Student: The target is a CZB domain-containing protein from Oceanimonas: MRQVIQRNAAVAFLEAVKLDHAVWKSDIYQRIEQQQFEQPVSTHTECRLGKWYYEGRGARLYSHLSSYRNLEGGHKRVHEQGALALTAFAAGEVEEGLACLQAMEAASLDVTRQLEALGGEAIDAA

The starting antibody Fv, numbered sequentially along each chain, is: VH: EVQLVESGGGLVQPGGSLRLSCAASGYTFKYVPIHWVRQAPGKGLEWIGGIYPKNGETIFSPKFKGRFTISADTSKNTAYLQMNSLRAEDTAVYYCARARLGNILSYWGQGTLVTVSS VL: DIQMTQSPSSLSASVGDRVTITCRASSSSRILDVHWYQQKPGKAPKLLIYSDDWLLSGVPSRFSGSRSGTDFTLTISSLQPEDFATYYCQQSYEGVTFGQGTKVEIK

In silico complex, binder last:
Amino acid sequence: MRQVIQRNAAVAFLEAVKLDHAVWKSDIYQRIEQQQFEQPVSTHTECRLGKWYYEGRGARLYSHLSSYRNLEGGHKRVHEQGALALTAFAAGEVEEGLACLQAMEAASLDVTRQLEALGGEAIDAA
Amino acid sequence: EVQLVESGGGLVQPGGSLRLSCAASGYTFKYVPIHWVRQAPGKGLEWIGGIYPKNGETIFSPKFKGRFTISADTSKNTAYLQMNSLRAEDTAVYYCARARLGNILSYWGQGTLVTVSS
Amino acid sequence: DIQMTQSPSSLSASVGDRVTITCRASSSSRILDVHWYQQKPGKAPKLLIYSDDWLLSGVPSRFSGSRSGTDFTLTISSLQPEDFATYYCQQSYEGVTFGQGTKVEIK
């Protein structure tokens, strides 16, 4: 009973993080469309996944797993390339902005794959 | 084409003041941070500070806070570095640079020389 | 204040050599990253690499960046005549701090 509850909580968290990043990316596209460049977007350390990763339960429970360690690079790239895209569009540099969005989406796929792998490893370990 | 052109350098006496200009073109100025970096002859790069032109918010290296101020005029696409109480050690080439993101400096002017000497 | 200690201060190398430049951050923060600039005499610095290892478009693939803990490395896999210059690392986590520079000279 307790192990099943822990597994469900872990899976729910990882799915919530995937949704958070879908919403975060949607905000990037919306800001570009509406030309809203003045407000900062959250960095990879300030979002729910970042807090969990650097200071929370992720760091305490899963830092030994390869799928956990493999999250950092892609996660940083999502936030960085999204922010770079905003700066490029703010400068009127559309071609550079589009290249940054492509890099952001590529990194986002990598993060999704690593989160799914981590979900499997966390379930098996529990 | 992105261009940054510094001007206003020259000879000034110790204790004097000087204002440098950084004229920007080829991009939308008001939403992109501009930074000032200096380099004494034969020495390395030293960051002074930066500004977000739209709202005028600045950040400074602690070394220069109080003596130097940074401003921008979005109607002229120009950033300024006001230097006060100049000393011999302020002799340097002064660059302005446009951020790629925050503090990552992708485009640089050619610099303007400031010489502080009696 | 985060200090960036760059080494070596200078090096001599021949065309074709592999060159490695190291920059050490005084902070152990995992979220600190480093940017690399090239500067030729009489010219402004030019950004090569940002966020440890991301090459700007148009920068030759012989340039690469890496990190290990607080150590950040710029590598030129096969030095070319146009690569003789001074190289600077830079952190942007807390304000801006440059390393002292590494001058790469002909043998």

Tutor: Every structure and binding effect discussed here is a computational prediction, not a measurement.

Student: Would VL I31→K tighten or loosen the grip on the target?

Tutor: Tighten it, by prediction. In CDR-L1, the isoleucine rests against target T45 and Y54. Lysine keeps the T45 contact, gives up Y54 and forms a salt bridge with target E55. Pairing with that acid seems to be worth more than the lost packing. This design becomes the incumbent, on which further substitutions are made.

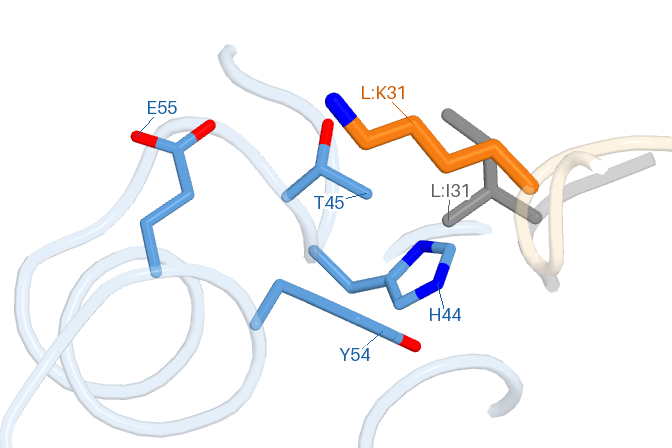
VL I31→K beside target H44, T45, Y54 and E55, with the old side chain gray, the new one orange and target residues blue. In every panel, a dashed line is a polar contact in that particular model; the text follows the consensus of the predictions, so the two can differ.

Student: If the binder carried VH K54→H, R98→K and L101→V, would binding get stronger?

Tutor: No, it is predicted to weaken. VH H54 still touches target E38 but loses the salt bridge, as expected of a mostly neutral histidine, although VH Y31 gains a hydrogen bond to that acid. VH K98 keeps the bridge to target E93, and the smaller VH V101 stays against target A83 and L84. The lost charge pair is a plausible cause, but no substitution is isolated. The incumbent stays.

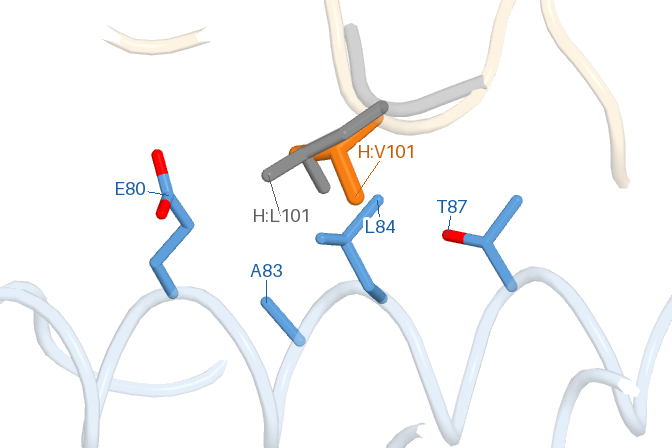
VH L101→V with target E80, A83, L84 and T87.

Student: Explain whether VL K31→Y gains or loses affinity compared with the incumbent.

Tutor: It loses predicted affinity. Tyrosine lies against target T45 as lysine does, but cannot form the salt bridge to target E55. With isoleucine and tyrosine both trailing lysine, this position appears to value positive charge over hydrophobic bulk. The lysine is kept.

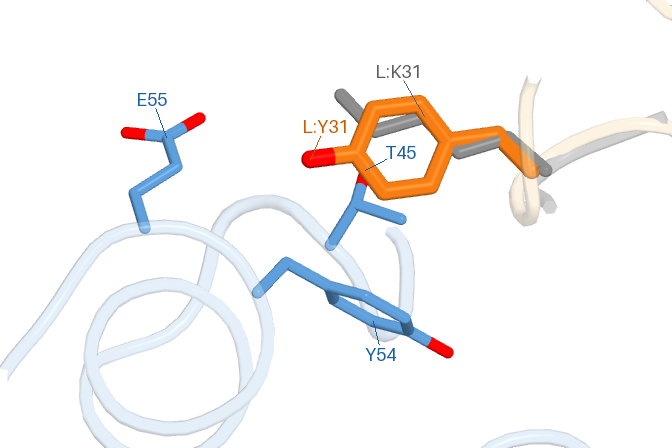
VL K31→Y with target T45, Y54 and E55.

Student: Gain, loss or no change from VH T28→I with VL R30→K and Y50→S?

Tutor: No real change in computed binding. VH I28 preserves the backbone hydrogen bond to target A91 and adds contact with target G92. VL K30 stays against target Y54 but lacks arginine's bridge to target E72. At framework position VL 50, serine gives up a hydrogen bond to target Q81 and packing against target L84, while VL W54 parts from target A103. The contacts don't explain why these losses cost so little. The incumbent stands.

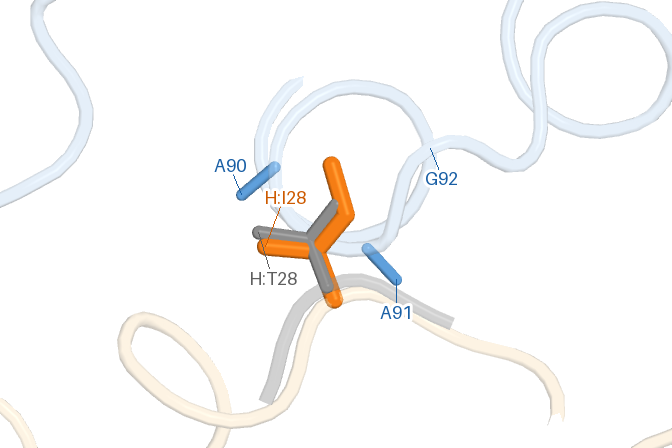
VH T28→I with target A90, A91 and G92.

Student: Estimate whether VH R100→K improves, impairs or maintains binding.

Tutor: It is expected to maintain it. In CDR-H3, either residue lies along target L84 and forms a salt bridge with target E96. Both offer a hydrocarbon stem with a positive tip, which is probably what this spot needs. The incumbent is unchanged.

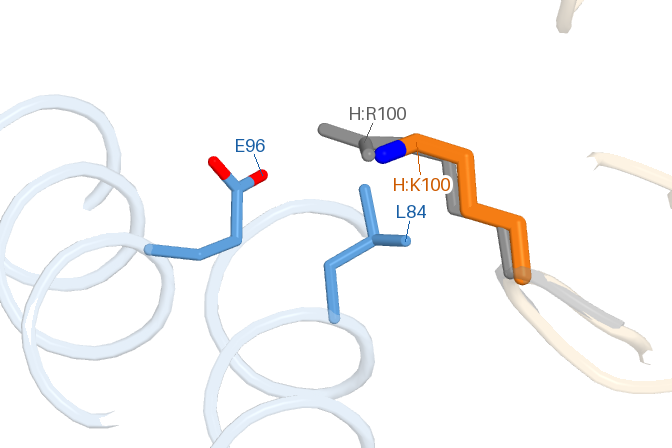
VH R100→K with target L84 and E96.

Student: I wonder how VH N103→P affects recognition of the target.

Tutor: Recognition looks essentially the same in the model. Neither asparagine nor proline makes a lasting contact with the target from this CDR-H3 position, and the loop seems to tolerate proline's restricted backbone. Elsewhere, VL W54 loses touch with target A103 at no evident cost. The proline is not carried forward.

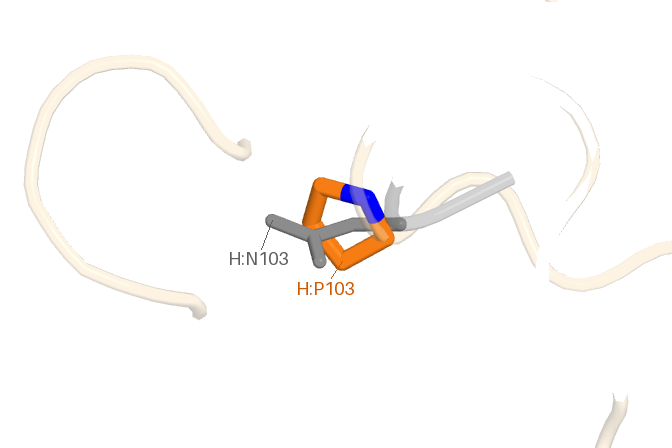
VH N103→P, with no target residue near enough to be drawn.

Student: Would VL R30→H, Y50→W and S51→F tighten or loosen the grip?

Tutor: Loosen it greatly, the prediction says. In the incumbent, VL R30 meets target Y54 and E72, VL Y50 meets target Q81 and L84, and VL S51 hydrogen-bonds to target E80. The new design cannot be placed reliably on the target, so its contacts are unknown. Losing a charge while adding aromatic bulk may spoil the fit, but no single substitution can be blamed.

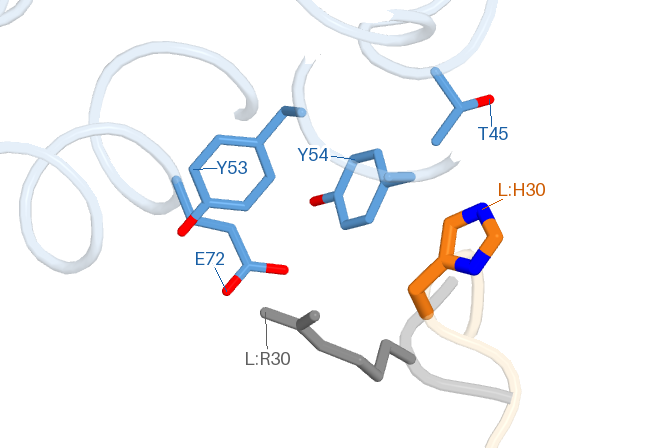
VL R30→H with target T45, Y53, Y54 and E72.

Student: If the incumbent carried only VL S51→R, would it bind more strongly?

Tutor: No, modelled binding becomes much weaker. In CDR-L2, serine's hydrogen bond to target E80 gives way to packing and a salt bridge with the same acid, which sounds favorable. However, VH Y31 loses contact with target E38, and VL W54 with target A103. The long arginine may nudge the partners out of their fit, so a new salt bridge need not mean a better interface. The serine stays.

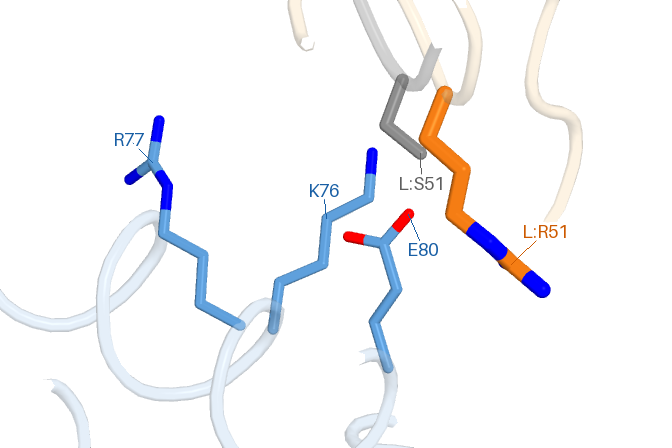
VL S51→R with target K76, R77 and E80.

Student: Does VH Y27→G gain or lose affinity relative to the incumbent?

Tutor: It loses a great deal of predicted affinity. The CDR-H1 tyrosine presses against target A91, which glycine only grazes. VH T28 gains a hydrogen bond to the backbone of target A90, but that evidently doesn't compensate. Glycine removes the ring and frees the backbone, so the cost may come from loop shape as well as lost packing.

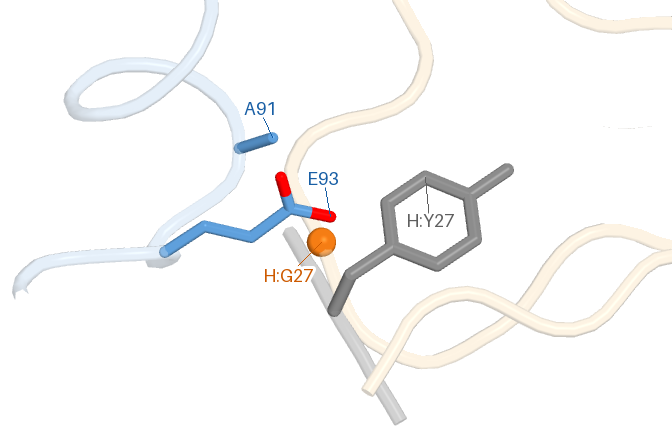
VH Y27→G with target A91 and E93.

Student: Is it gain, loss or no change for VH R100→S?

Tutor: A predicted loss. Serine is short and uncharged, so the salt bridge to target E96 disappears, and it only brushes target L84 and T87. Since lysine keeps both the packing and the bridge and performs like arginine, reach and positive charge appear to matter here. The incumbent holds.

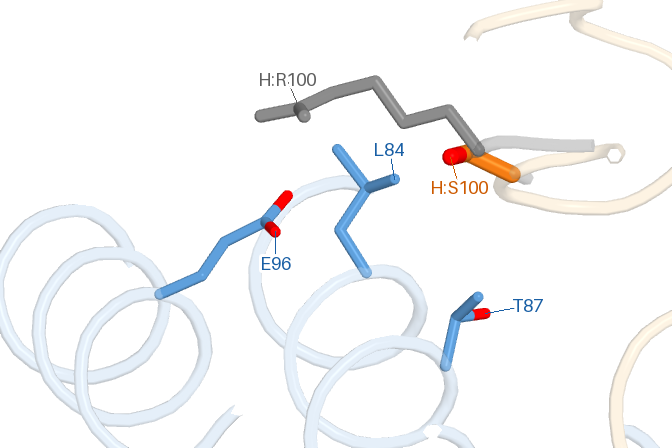
VH R100→S with target L84, T87 and E96.

Student: Estimate whether VH T28→M and V32→F with VL D33→Q improve, impair or maintain binding.

Tutor: They are expected to impair it severely. In the incumbent, VH T28 and V32 both sit against target A91, while VL D33 pairs with target K76 despite lying near the like-charged target E80. No dependable bound arrangement emerges for this design. Phenylalanine might crowd target A91, and glutamine cannot supply the negative charge, but both explanations are conjecture.

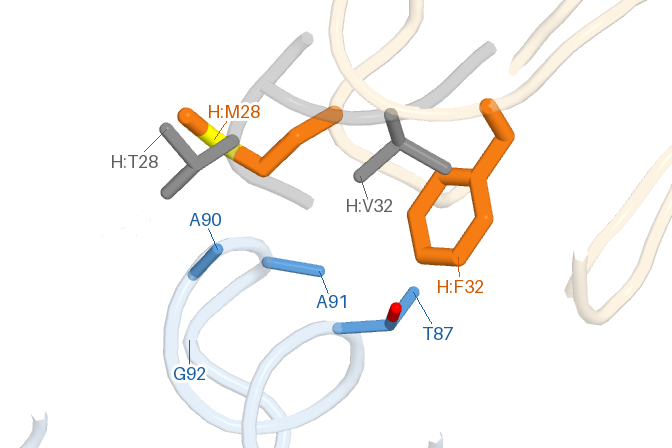
VH T28→M and V32→F with target T87, A90, A91 and G92.

Student: Help me understand what VH R100→Y with VL R30→I and D33→I does to recognition.

Tutor: Predicted recognition suffers badly. These positions lose their salt bridges to target E96, E72 and K76, respectively. VH Y100 lies against target L84 and T87 and hydrogen-bonds to target E93, VL I30 touches target T45 and Y54, and VL I33 hardly reaches target E80. VH Y31 also leaves target E38, and VL K31 leaves target T45. The new contacts seem a poor exchange for the charge pairs, though each substitution's share is unknown.

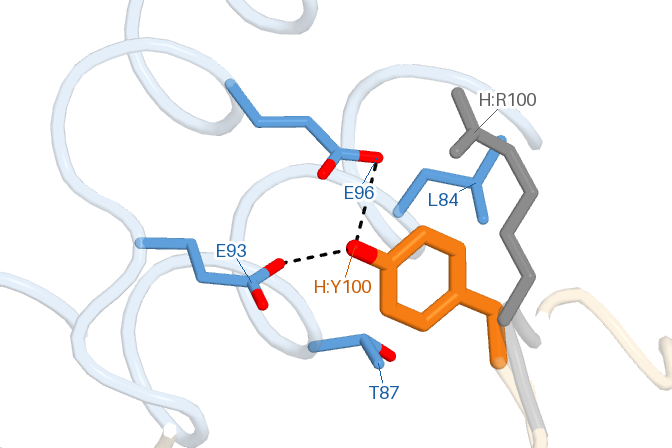
VH R100→Y with target L84, T87, E93 and E96.

Student: Would VH Y27→R and T28→D with VL K31→R make the grip tighter or looser?

Tutor: Far looser, as modelled. VH R27 has no stable contact to replace tyrosine's with target A91. VH D28 still touches that alanine but loses the backbone hydrogen bond. VL R31 retains lysine's contacts with target T45 and E55, so suspicion falls on the VH pair, perhaps because charged groups suit this small nonpolar patch poorly. The incumbent still carries only VL I31→K.

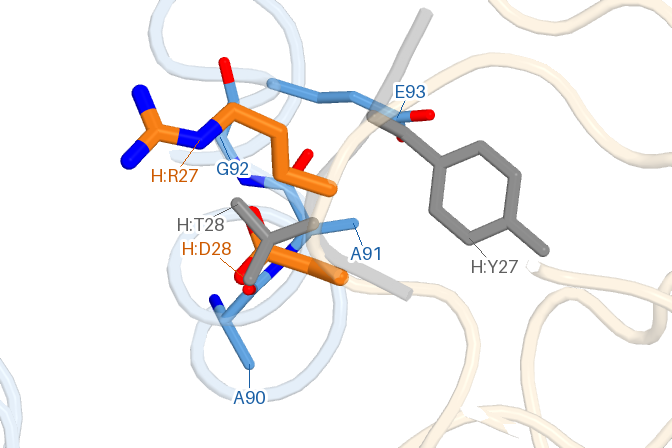
VH T28→D and Y27→R with target A90, A91, G92 and E93.

Student: If the binder carried VH Y52→K and R100→K with VL W54→Q, would binding get stronger?

Tutor: Yes, it is predicted to strengthen. VH Y52 touches target E38, whereas its lysine replacement finds no steady partner. VH K100 keeps the contacts with target L84 and E96. VL W54 lies against target R77 and A103, while glutamine only skims target R77, E80 and Q81. These contacts don't explain the gain. VH R100→K alone is neutral, which points to the other substitutions or to the combination. All three enter the new incumbent.

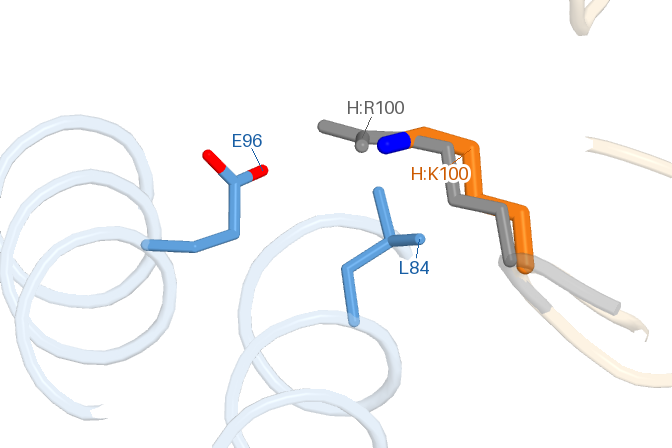
VH R100→K beside target L84 and E96.

Student: Explain whether VH T28→I alone gains or loses affinity against this incumbent.

Tutor: Neither; computed affinity is about the same. Isoleucine keeps the packing and backbone hydrogen bond with target A91 and also reaches target G92. That bond joins main-chain atoms, which probably explains why threonine's hydroxyl is dispensable. The threonine stays.

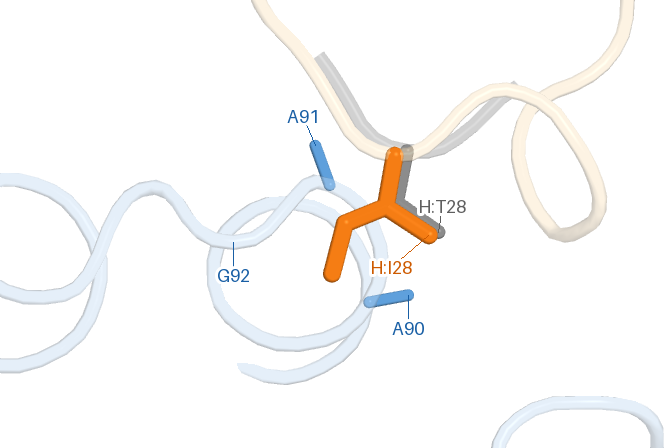
VH T28→I beside target A90, A91 and G92.

Student: Gain, loss or no change from VH Y27→W, T28→V and L101→Q?

Tutor: No appreciable change is predicted. VH W27 covers target A91 as tyrosine does, and VH V28 preserves the backbone bond to it. VH Q101 keeps leucine's contacts with target A83 and L84, presumably through its hydrocarbon stem, and adds target T87. Each seems to fill its predecessor's role, although opposing effects could cancel. The incumbent remains.

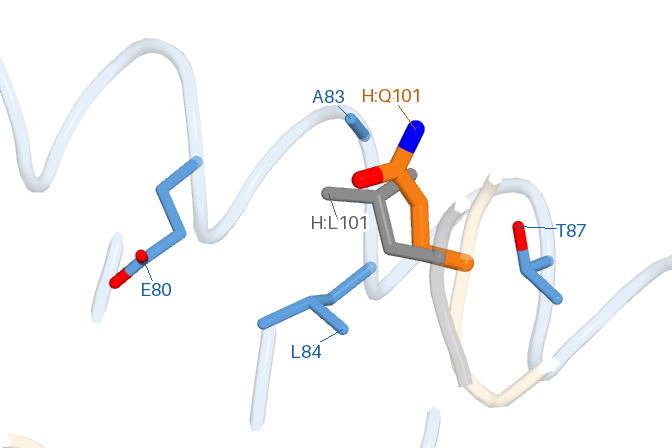
VH L101→Q with target E80, A83, L84 and T87.

Student: Which design is best overall?

Tutor: The one carrying VH Y52→K and R100→K with VL I31→K and W54→Q. It is predicted to bind better than the start, with moderate confidence in its modelled interface. Its sequence is: VH: EVQLVESGGGLVQPGGSLRLSCAASGYTFKYVPIHWVRQAPGKGLEWIGGIKPKNGETIFSPKFKGRFTISADTSKNTAYLQMNSLRAEDTAVYYCARAKLGNILSYWGQGTLVTVSS VL: DIQMTQSPSSLSASVGDRVTITCRASSSSRKLDVHWYQQKPGKAPKLLIYSDDQLLSGVPSRFSGSRSGTDFTLTISSLQPEDFATYYCQQSYEGVTFGQGTKVEIK

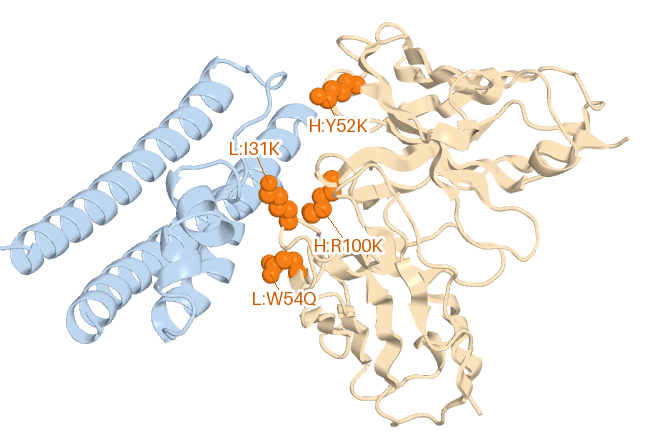
The whole final complex, with the target pale blue, the binder pale orange and side chains that differ from the start as orange spheres.

Student: What does this target want from a binder?

Tutor: The predictions favor long, positive side chains facing its acidic surface. The clearest case is lysine or arginine at VH 100, against target L84 and E96. Lysine is also favored at VL 31, although its bridge to target E55 is absent from the final model. VH K54, VH R98 and VL R30 pair with target E38, E93 and E72, while VL D33 and D52 pair with target K76, but none of these is tested alone.

Around target A91, the predictions favor an aromatic residue at VH 27 and an intact backbone bond from VH 28, where threonine, isoleucine and valine all appear to serve. VH L101 covers target A83 and L84, and a small serine suits VL 51 beside target E80. The predictions argue against bulk at VL 51, removing the ring at VH 27, shortening VH 100 to serine, and trading several salt bridges for hydrophobic contact.